A nanobody against an HSF-type DNA-binding domain

The surface this nanobody covers belongs to an HSF-type DNA-binding domain-containing protein from Thlaspi arvense. It spans strands, loops and helical edges, and mixes aromatic side chains with polar and charged ones. Every structure and binding change we discuss is a computed prediction, with no experiment behind it.

Here is the target: MVQSFQSGLNSFFVRLYQIVDDPSSDSIVSWSQTNDSFVLWDLGAFRTRILPKSTEFGRNISEFVSELRYQRFKQFGRFEFGRRDFVKSKLLKKKVEMFDAKRQAKKAKAKAKKARKQVENLFQNLQI

And here is the starting nanobody: EVQLVESGGGLVQAGGSLRLSCVASGITLSDYPSAWYRQPPGNERDWVATILDSQTNYADSVKGRFTVSRDNAKNTLYLQMNSLEPEDTATYYCWDQQYNIWGQGTLVTVSS

Backbone model:
């Protein structure tokens, strides 16, 4: 497998970007003042309010930190983490939005296909 | 024993200034995030500002008017509140992340 890649985007990265960039979570987690790392301000609220809604992050703080390390994030302080390509930028925000839009479109297609198949099965059962 | 004790609250006219203090004992504030929250009468507790080392973060409603700071030698967290508005009326609480503890609060009343 070569390359296409290497854009760095995957479900974990995208979800993390969304959470860090969301002003409504700024009391819990936000960009650092230099916008090239993020800070976990409130571990308790992160565990109770963010993790349950973010399956990509694992079930607890320890799993989240392990996943950060697996995803090659570096720790710059006790509660500060970063990766060279994880920065606050309009370009990256646009890429994250496009990634998420593709995921939502894929989910909508799968849902429509499943619904169509259920209808087809009903008609087959009626023709017995 | 681990304690956070807020002080400096009181009655102030709109447009005025007030400085809150939070003295910690039994813990050291410098290694972990510390924050100010406030609870307006009859409402839920709202986040105001957080500090870790030299990094600070503020709720939009207080940006440019409030400044959080910490004096490590005195183990004290400060909140400088300028251009106070009646909507800033609340009991202000200090919070420490390491032990997830709160002070008992200090009341700030801003009259119009």
């Amino acid at each position: 497998m070569v390359q296409s890649f290497q854009s760095g985007l995957n479900s974990f990265f995208v979800r993390l970007y969304q959470i860090v960039d969301d002003p409504s979570s700024d009391s819990i987690v936000s960009w650092s003042q230099t916008n090239d790392s993020f800070v976990l301000w409130d571990l308790g609220a992160f565990r109770t309010r963010i993790l349950p809604k973010s399956t990509e992050f694992g079930r607890n703080i320890s799993e989240f930190v392990s996943e950060l390390r697996y995803q090659r994030f570096k720790q710059f302080g006790r509660f500060e983490f970063g990766r060279r390509d994880f920065v606050k930028s309009k370009l990256l925000k646009k890429k994250v939005e496009m990634f998420d839009a593709k995921r939502q479109a894929k989910k909508a297609k799968a849902k429509a296909k499943k619904a169509r198949k259920q209808v087809e099965n009903l008609f087959q059962n009626l023709q017995i | 024993e681990v304690q956070l004790v807020e002080s400096g609250g009181g009655l102030v006219q709109a447009g005025g200034s007030l400085r809150l203090s939070c003295v910690a004992s039994g813990i050291t504030l410098s290694d972990y995030p510390s924050a100010w929250y406030r609870q307006p009468p009859g409402n839920e507790r709202d986040w105001v500002a957080t500090i870790l080392d030299s990094q600070t973060n503020y709720a939009d409603s207080v940006k440019g008017r409030f400044t959080v700071s910490r004096d490590n030698a005195k183990n004290t967290l400060y909140l400088q509140m300028n251009s106070l508005e009646p909507e800033d009326t609340a009991t202000y609480y200090c919070w420490d992340q390491q032990y997830n503890i709160w002070g008992q609060g200090t009341l700030v009343t801003v009259s119009s």

We number each chain sequentially, without an antibody numbering scheme. Mutations are always in the binder, and each variant is built on and compared with the best design so far, the incumbent.

1. We begin with Pro33Gly, in CDR1, where the proline rests against the target's Trp41 and Phe79. Predicted affinity decreases sharply, and the model cannot place the variant with confidence. Glycine probably costs both a ring that fits the aromatic pair and the stiffness of the loop.

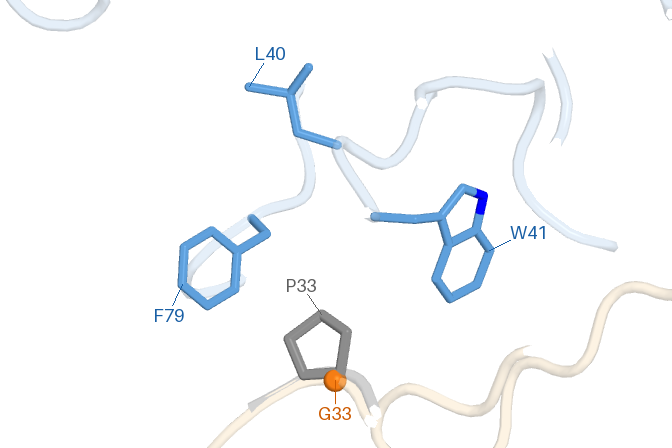
Pro33Gly laid onto the earlier pose near target Leu40, Trp41 and Phe79, with the old side chain gray, the new orange and the target blue. These views use one predicted model apiece and draw its polar contacts as dashes; the description keeps to bonds found in a majority of the models.

2. Next comes Tyr32Ser + Ile51Met + Trp95Pro, one mutation in each CDR. Tyr32 hydrogen-bonds to target Arg78 and packs against it and Phe79; Ile51 grazes target Trp41; Trp95 lies on target Asp42. This is a far poorer predicted binder, with no reliable pose. Proline may distort CDR3, but we cannot separate the three effects.

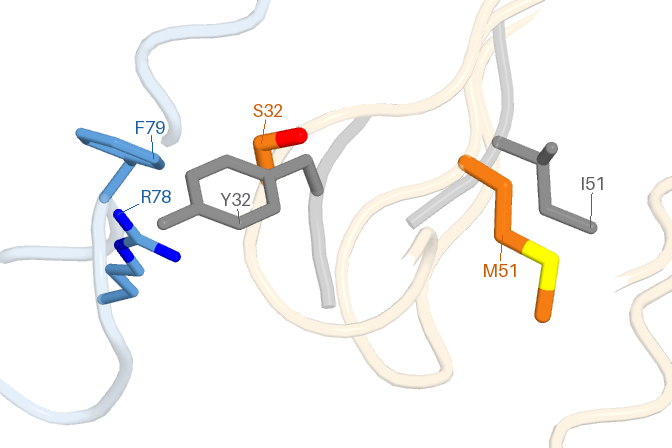
Tyr32Ser and Ile51Met, with target Arg78 and Phe79.

3. Gln55Phe replaces a CDR2 glutamine that touches target Ser32 and hydrogen-bonds to target Glu80 and the Gln33 backbone. The mutation is predicted to be strongly deleterious, and no convincing complex emerges. A phenyl ring cannot make those bonds and may be too bulky here.

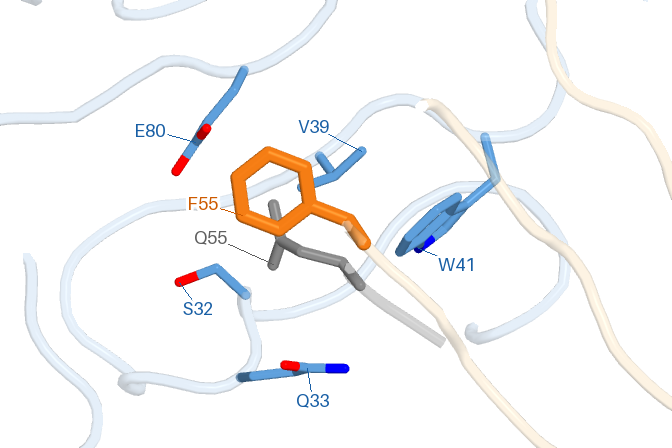
Gln55Phe, with target Ser32, Gln33, Val39, Trp41 and Glu80.

4. Next door, Thr56Trp changes a residue that hydrogen-bonds to target Gln33. By the model, this variant is more likely to bind, and it becomes the incumbent. Trp56 packs against Gln33 and bonds to it through both side chain and backbone, so the broad indole plausibly adds contact while keeping a donor. Elsewhere, Gln55 reaches target Val39 and Gln97 bonds to the target's Leu43 backbone, while Asn57 loses its contacts with target Asp26 and Trp41.

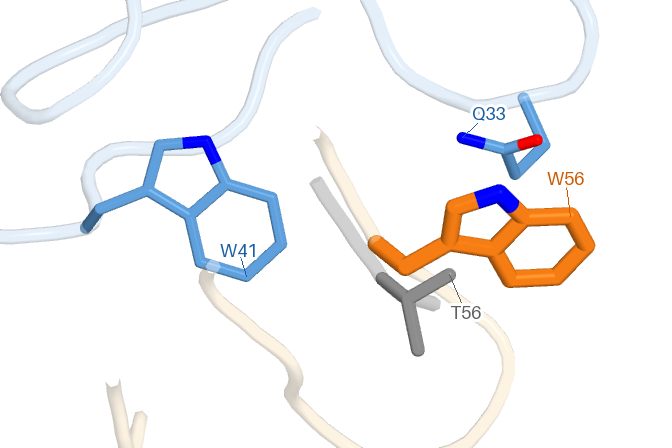
Thr56Trp, with target Gln33 and Trp41.

5. Now consider Asp31Gln + Tyr32Glu + Leu52Arg. Asp31 only brushes target Arg78 and Phe79, which Tyr32 engages fully, and Leu52 in CDR2 packs against target Trp41 and Phe79. Predicted affinity decreases steeply, leaving no trustworthy pose. Putting a charge in place of leucine against the aromatics is one possible cause.

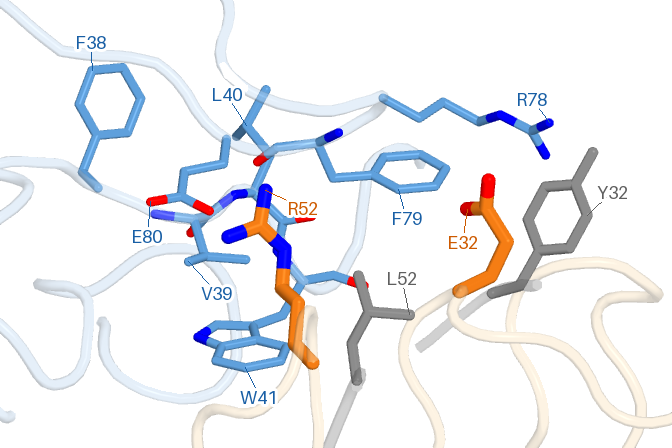
Leu52Arg and Tyr32Glu laid onto the earlier pose, near target Trp41, Arg78 and Phe79.

6. Asn57Leu + Trp95Thr alters the CDR2 hydrogen bond to target Ser30 and the CDR3 contact with target Asp42. The pair is predicted to be highly deleterious, and the docking becomes uncertain. Leucine lacks the amide and threonine offers much less surface; either could matter.

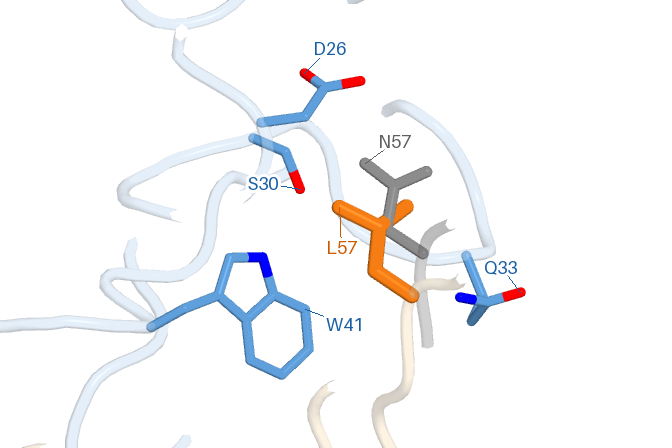
Asn57Leu, with target Asp26, Ser30, Gln33 and Trp41.

7. With Thr50Asn we change a CDR2 residue that sits against target Trp41. The model finds the variant much less likely to bind and settles on no clear pose. Threonine's methyl group may matter in this setting, though we have no contacts to confirm that.

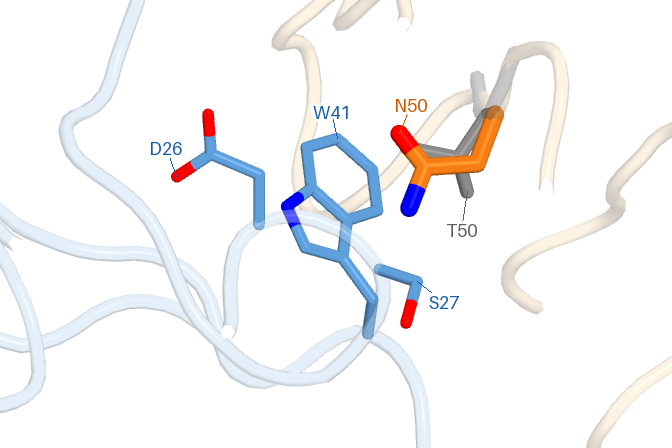
Thr50Asn laid onto the earlier pose, with target Asp26, Ser27 and Trp41.

8. Take Thr50Asn + Leu52Ile + Gln97Met. The first two positions touch target Trp41, Leu52 also meets target Phe79, and Gln97 in CDR3 packs against target Leu43 and bonds to its backbone. We get a much poorer predicted binder, without a dependable pose. Thr50Asn does that alone, so we learn little about its companions.

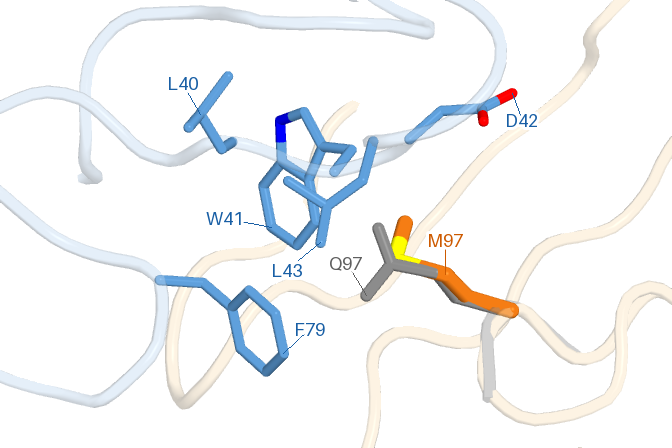
Gln97Met laid onto the earlier pose, near target Trp41, Asp42 and Leu43.

9. Tyr32Asp + Trp56Leu + Gln97Lys replaces residues that contact, respectively, the target's Arg78 and Phe79, its Gln33, and its Leu43. Predicted affinity decreases greatly, and the binder's position is unresolved. Two aromatic rings go and two charges arrive together, so no single mutation can be blamed.

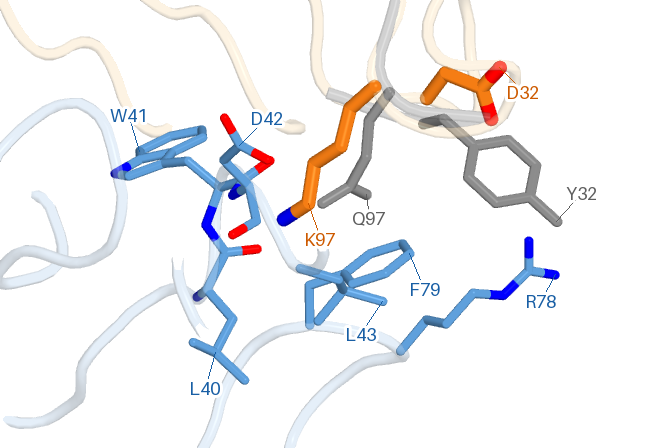
Gln97Lys and Tyr32Asp laid onto the earlier pose, near target Leu43, Arg78 and Phe79.

10. Thr50Asp returns us to the threonine against target Trp41. It is predicted to be severely deleterious, with no credible complex. A carboxylate here would probably be partly buried and repelled by the target's nearby Asp26.

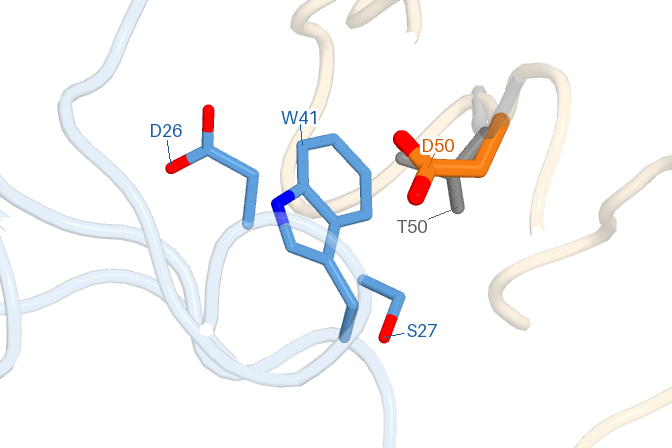
Thr50Asp laid onto the earlier pose, with target Asp26, Ser27 and Trp41.

11. Tyr32Ser + Thr50Leu changes the tyrosine on target Arg78 and Phe79 along with the threonine on target Trp41. This is a better predicted binder, and our new incumbent. Ser32 gives up Arg78 and only skims Phe79, while Leu50 keeps Trp41 and extends to target Ser27. That extra packing may help, although neither mutation is tested alone. Evidently the tyrosine is dispensable here.

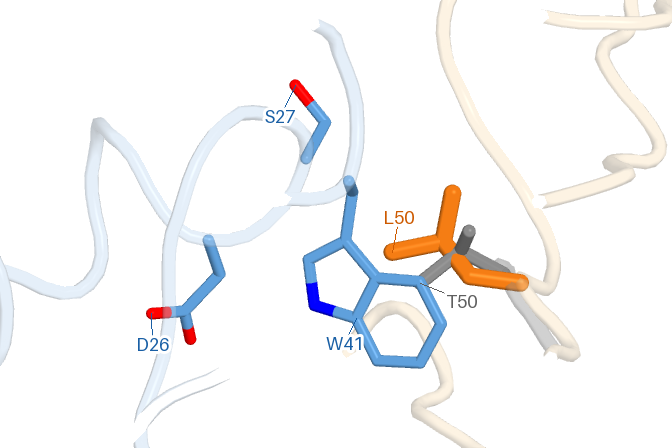
Thr50Leu, with target Asp26, Ser27 and Trp41.

12. Now we have Leu50Asn + Ser54Arg + Asn100Asp. Leu50 lies against target Ser27 and Trp41, Ser54 in CDR2 grazes target Gln33, and Asn100 in CDR3 has no lasting target contact. Predicted affinity increases, and this variant takes over as incumbent. Asn50 stays on Trp41 and hydrogen-bonds to the target backbone at Asp26 and Ser27, while Arg54 and Asp100 add no appreciable contact. Asn57 regains Asp26 and Trp41, and Gln97 loses its bond to the Leu43 backbone.

Remember that Asn50 fares badly in variants 7 and 8. Its value may depend on the changes at binder positions 32, 54 or 100; the contacts do not explain the reversal, and we cannot credit Asn50 alone.

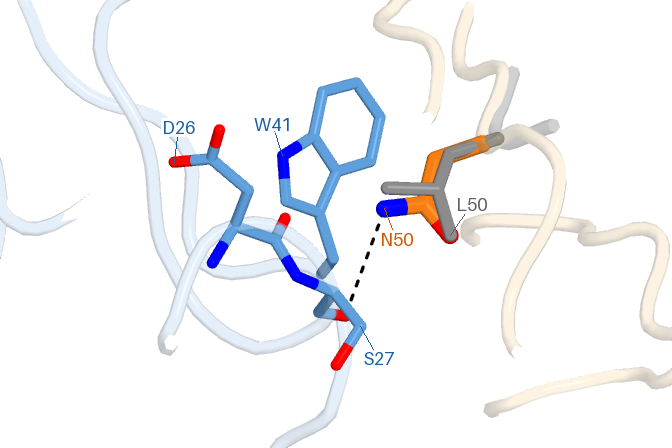
Leu50Asn, with target Asp26, Ser27 and Trp41.

13. Ser32Asp replaces the serine that skims target Phe79. The mutation is predicted to be roughly neutral, so the incumbent stays. Yet Asp32 forms a salt bridge with target Arg78 and packs against Phe79. Perhaps the cost of stripping water from the charges cancels the attraction.

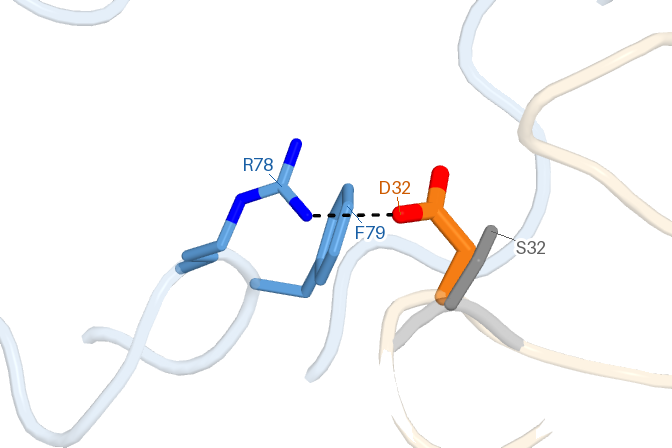
Ser32Asp, with target Arg78 and Phe79.

14. Consider Trp56Met + Asn57Ile + Gln97Tyr. In the incumbent, Trp56 packs against target Gln33; Asn57 touches target Trp41 and bonds to Ser30 and the Asp26 backbone; Gln97 rests on target Leu43. The variant is less likely to bind, by the model, and is set aside. Met56 holds Gln33 only through its own backbone, and Ile57 packs against Asp26 and Trp41 without hydrogen bonds. Tyr97 trades Leu43 for target Trp41, Asp42 and a bond to the Ser27 backbone. Asn50, Gln55 and Trp95 also lose contacts, and together the losses seem to outweigh the gains.

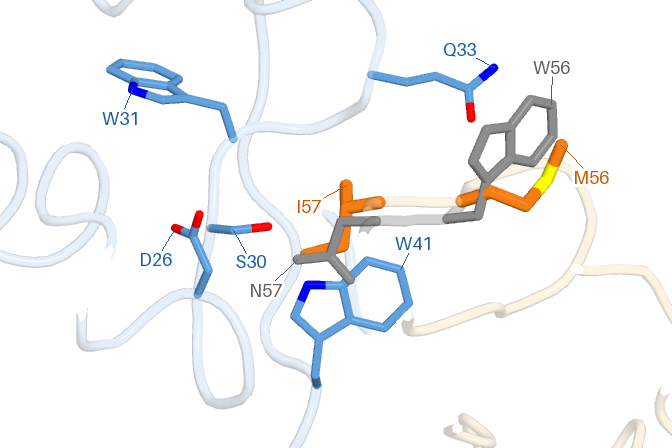
Asn57Ile and Trp56Met, near target Asp26, Ser30, Gln33 and Trp41.

15. Ile51Arg changes a CDR2 residue in only glancing contact with target Trp41. Predicted affinity decreases drastically, and no firm pose remains. So slight a contact cannot explain this; the isoleucine may instead support the nanobody's own fold.

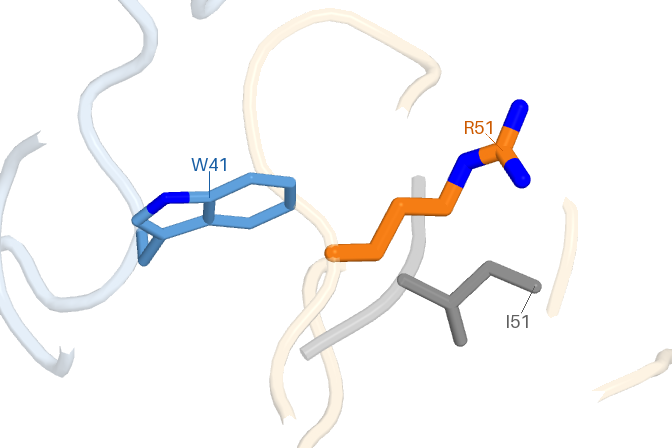
Ile51Arg laid onto the earlier pose, with target Trp41.

16. Trp56Ser swaps the indole lying on target Gln33 for a small hydroxyl side chain. The result is a poorer predicted binder, and the incumbent stands. Ser56 hydrogen-bonds to Gln33, but the packing is gone, and Gln55 loses target Val39 and Trp41. As variant 4 suggests, the ring probably both covers Gln33 and helps seat its neighbor.

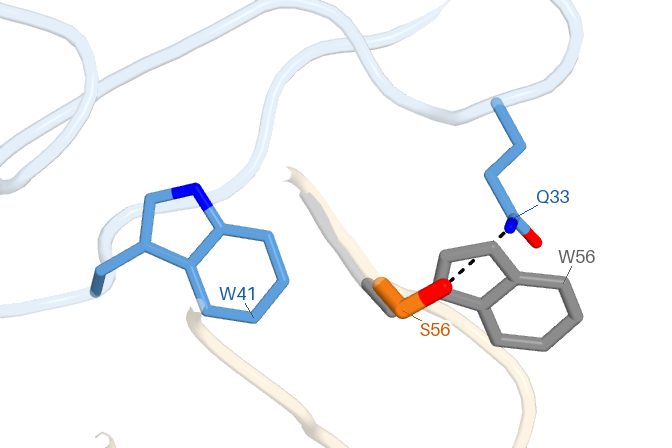
Trp56Ser, with target Gln33 and Trp41.

The best design overall is variant 12, carrying Tyr32Ser + Thr50Asn + Ser54Arg + Thr56Trp + Asn100Asp. It is a far better predicted binder than the start, with a confidently modelled interface.

Here is its sequence: EVQLVESGGGLVQAGGSLRLSCVASGITLSDSPSAWYRQPPGNERDWVANILDRQWNYADSVKGRFTVSRDNAKNTLYLQMNSLEPEDTATYYCWDQQYDIWGQGTLVTVSS

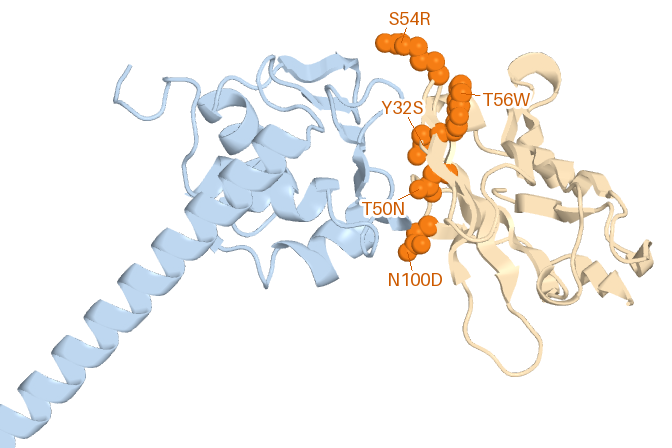
The final complex, target pale blue and binder pale orange, with side chains that differ from the start as orange spheres.

So what does this target want? The predictions favor compact nonpolar side chains against its Trp41 and Phe79, supplied by the binder's Pro33 and Leu52, and a large aromatic at binder position 56 over target Gln33. They favor amides at binder positions 55 and 57, bonding to the target's Gln33 backbone, Ser30 and Asp26 backbone. Binder position 50 takes leucine or asparagine beside target Ser27 and Trp41, with asparagine favored only in the later background. Framework Trp47 covers target Asp26 and Ser27, while Trp95 and Gln97 meet target Asp42 and Leu43, although none of these three is tested alone.

In the binder, the predictions argue against glycine at 33, aspartate at 50, arginine at 51, phenylalanine at 55 and a small residue at 56. And a salt bridge from position 32 to target Arg78, attractive as it looks, brings no clear predicted gain.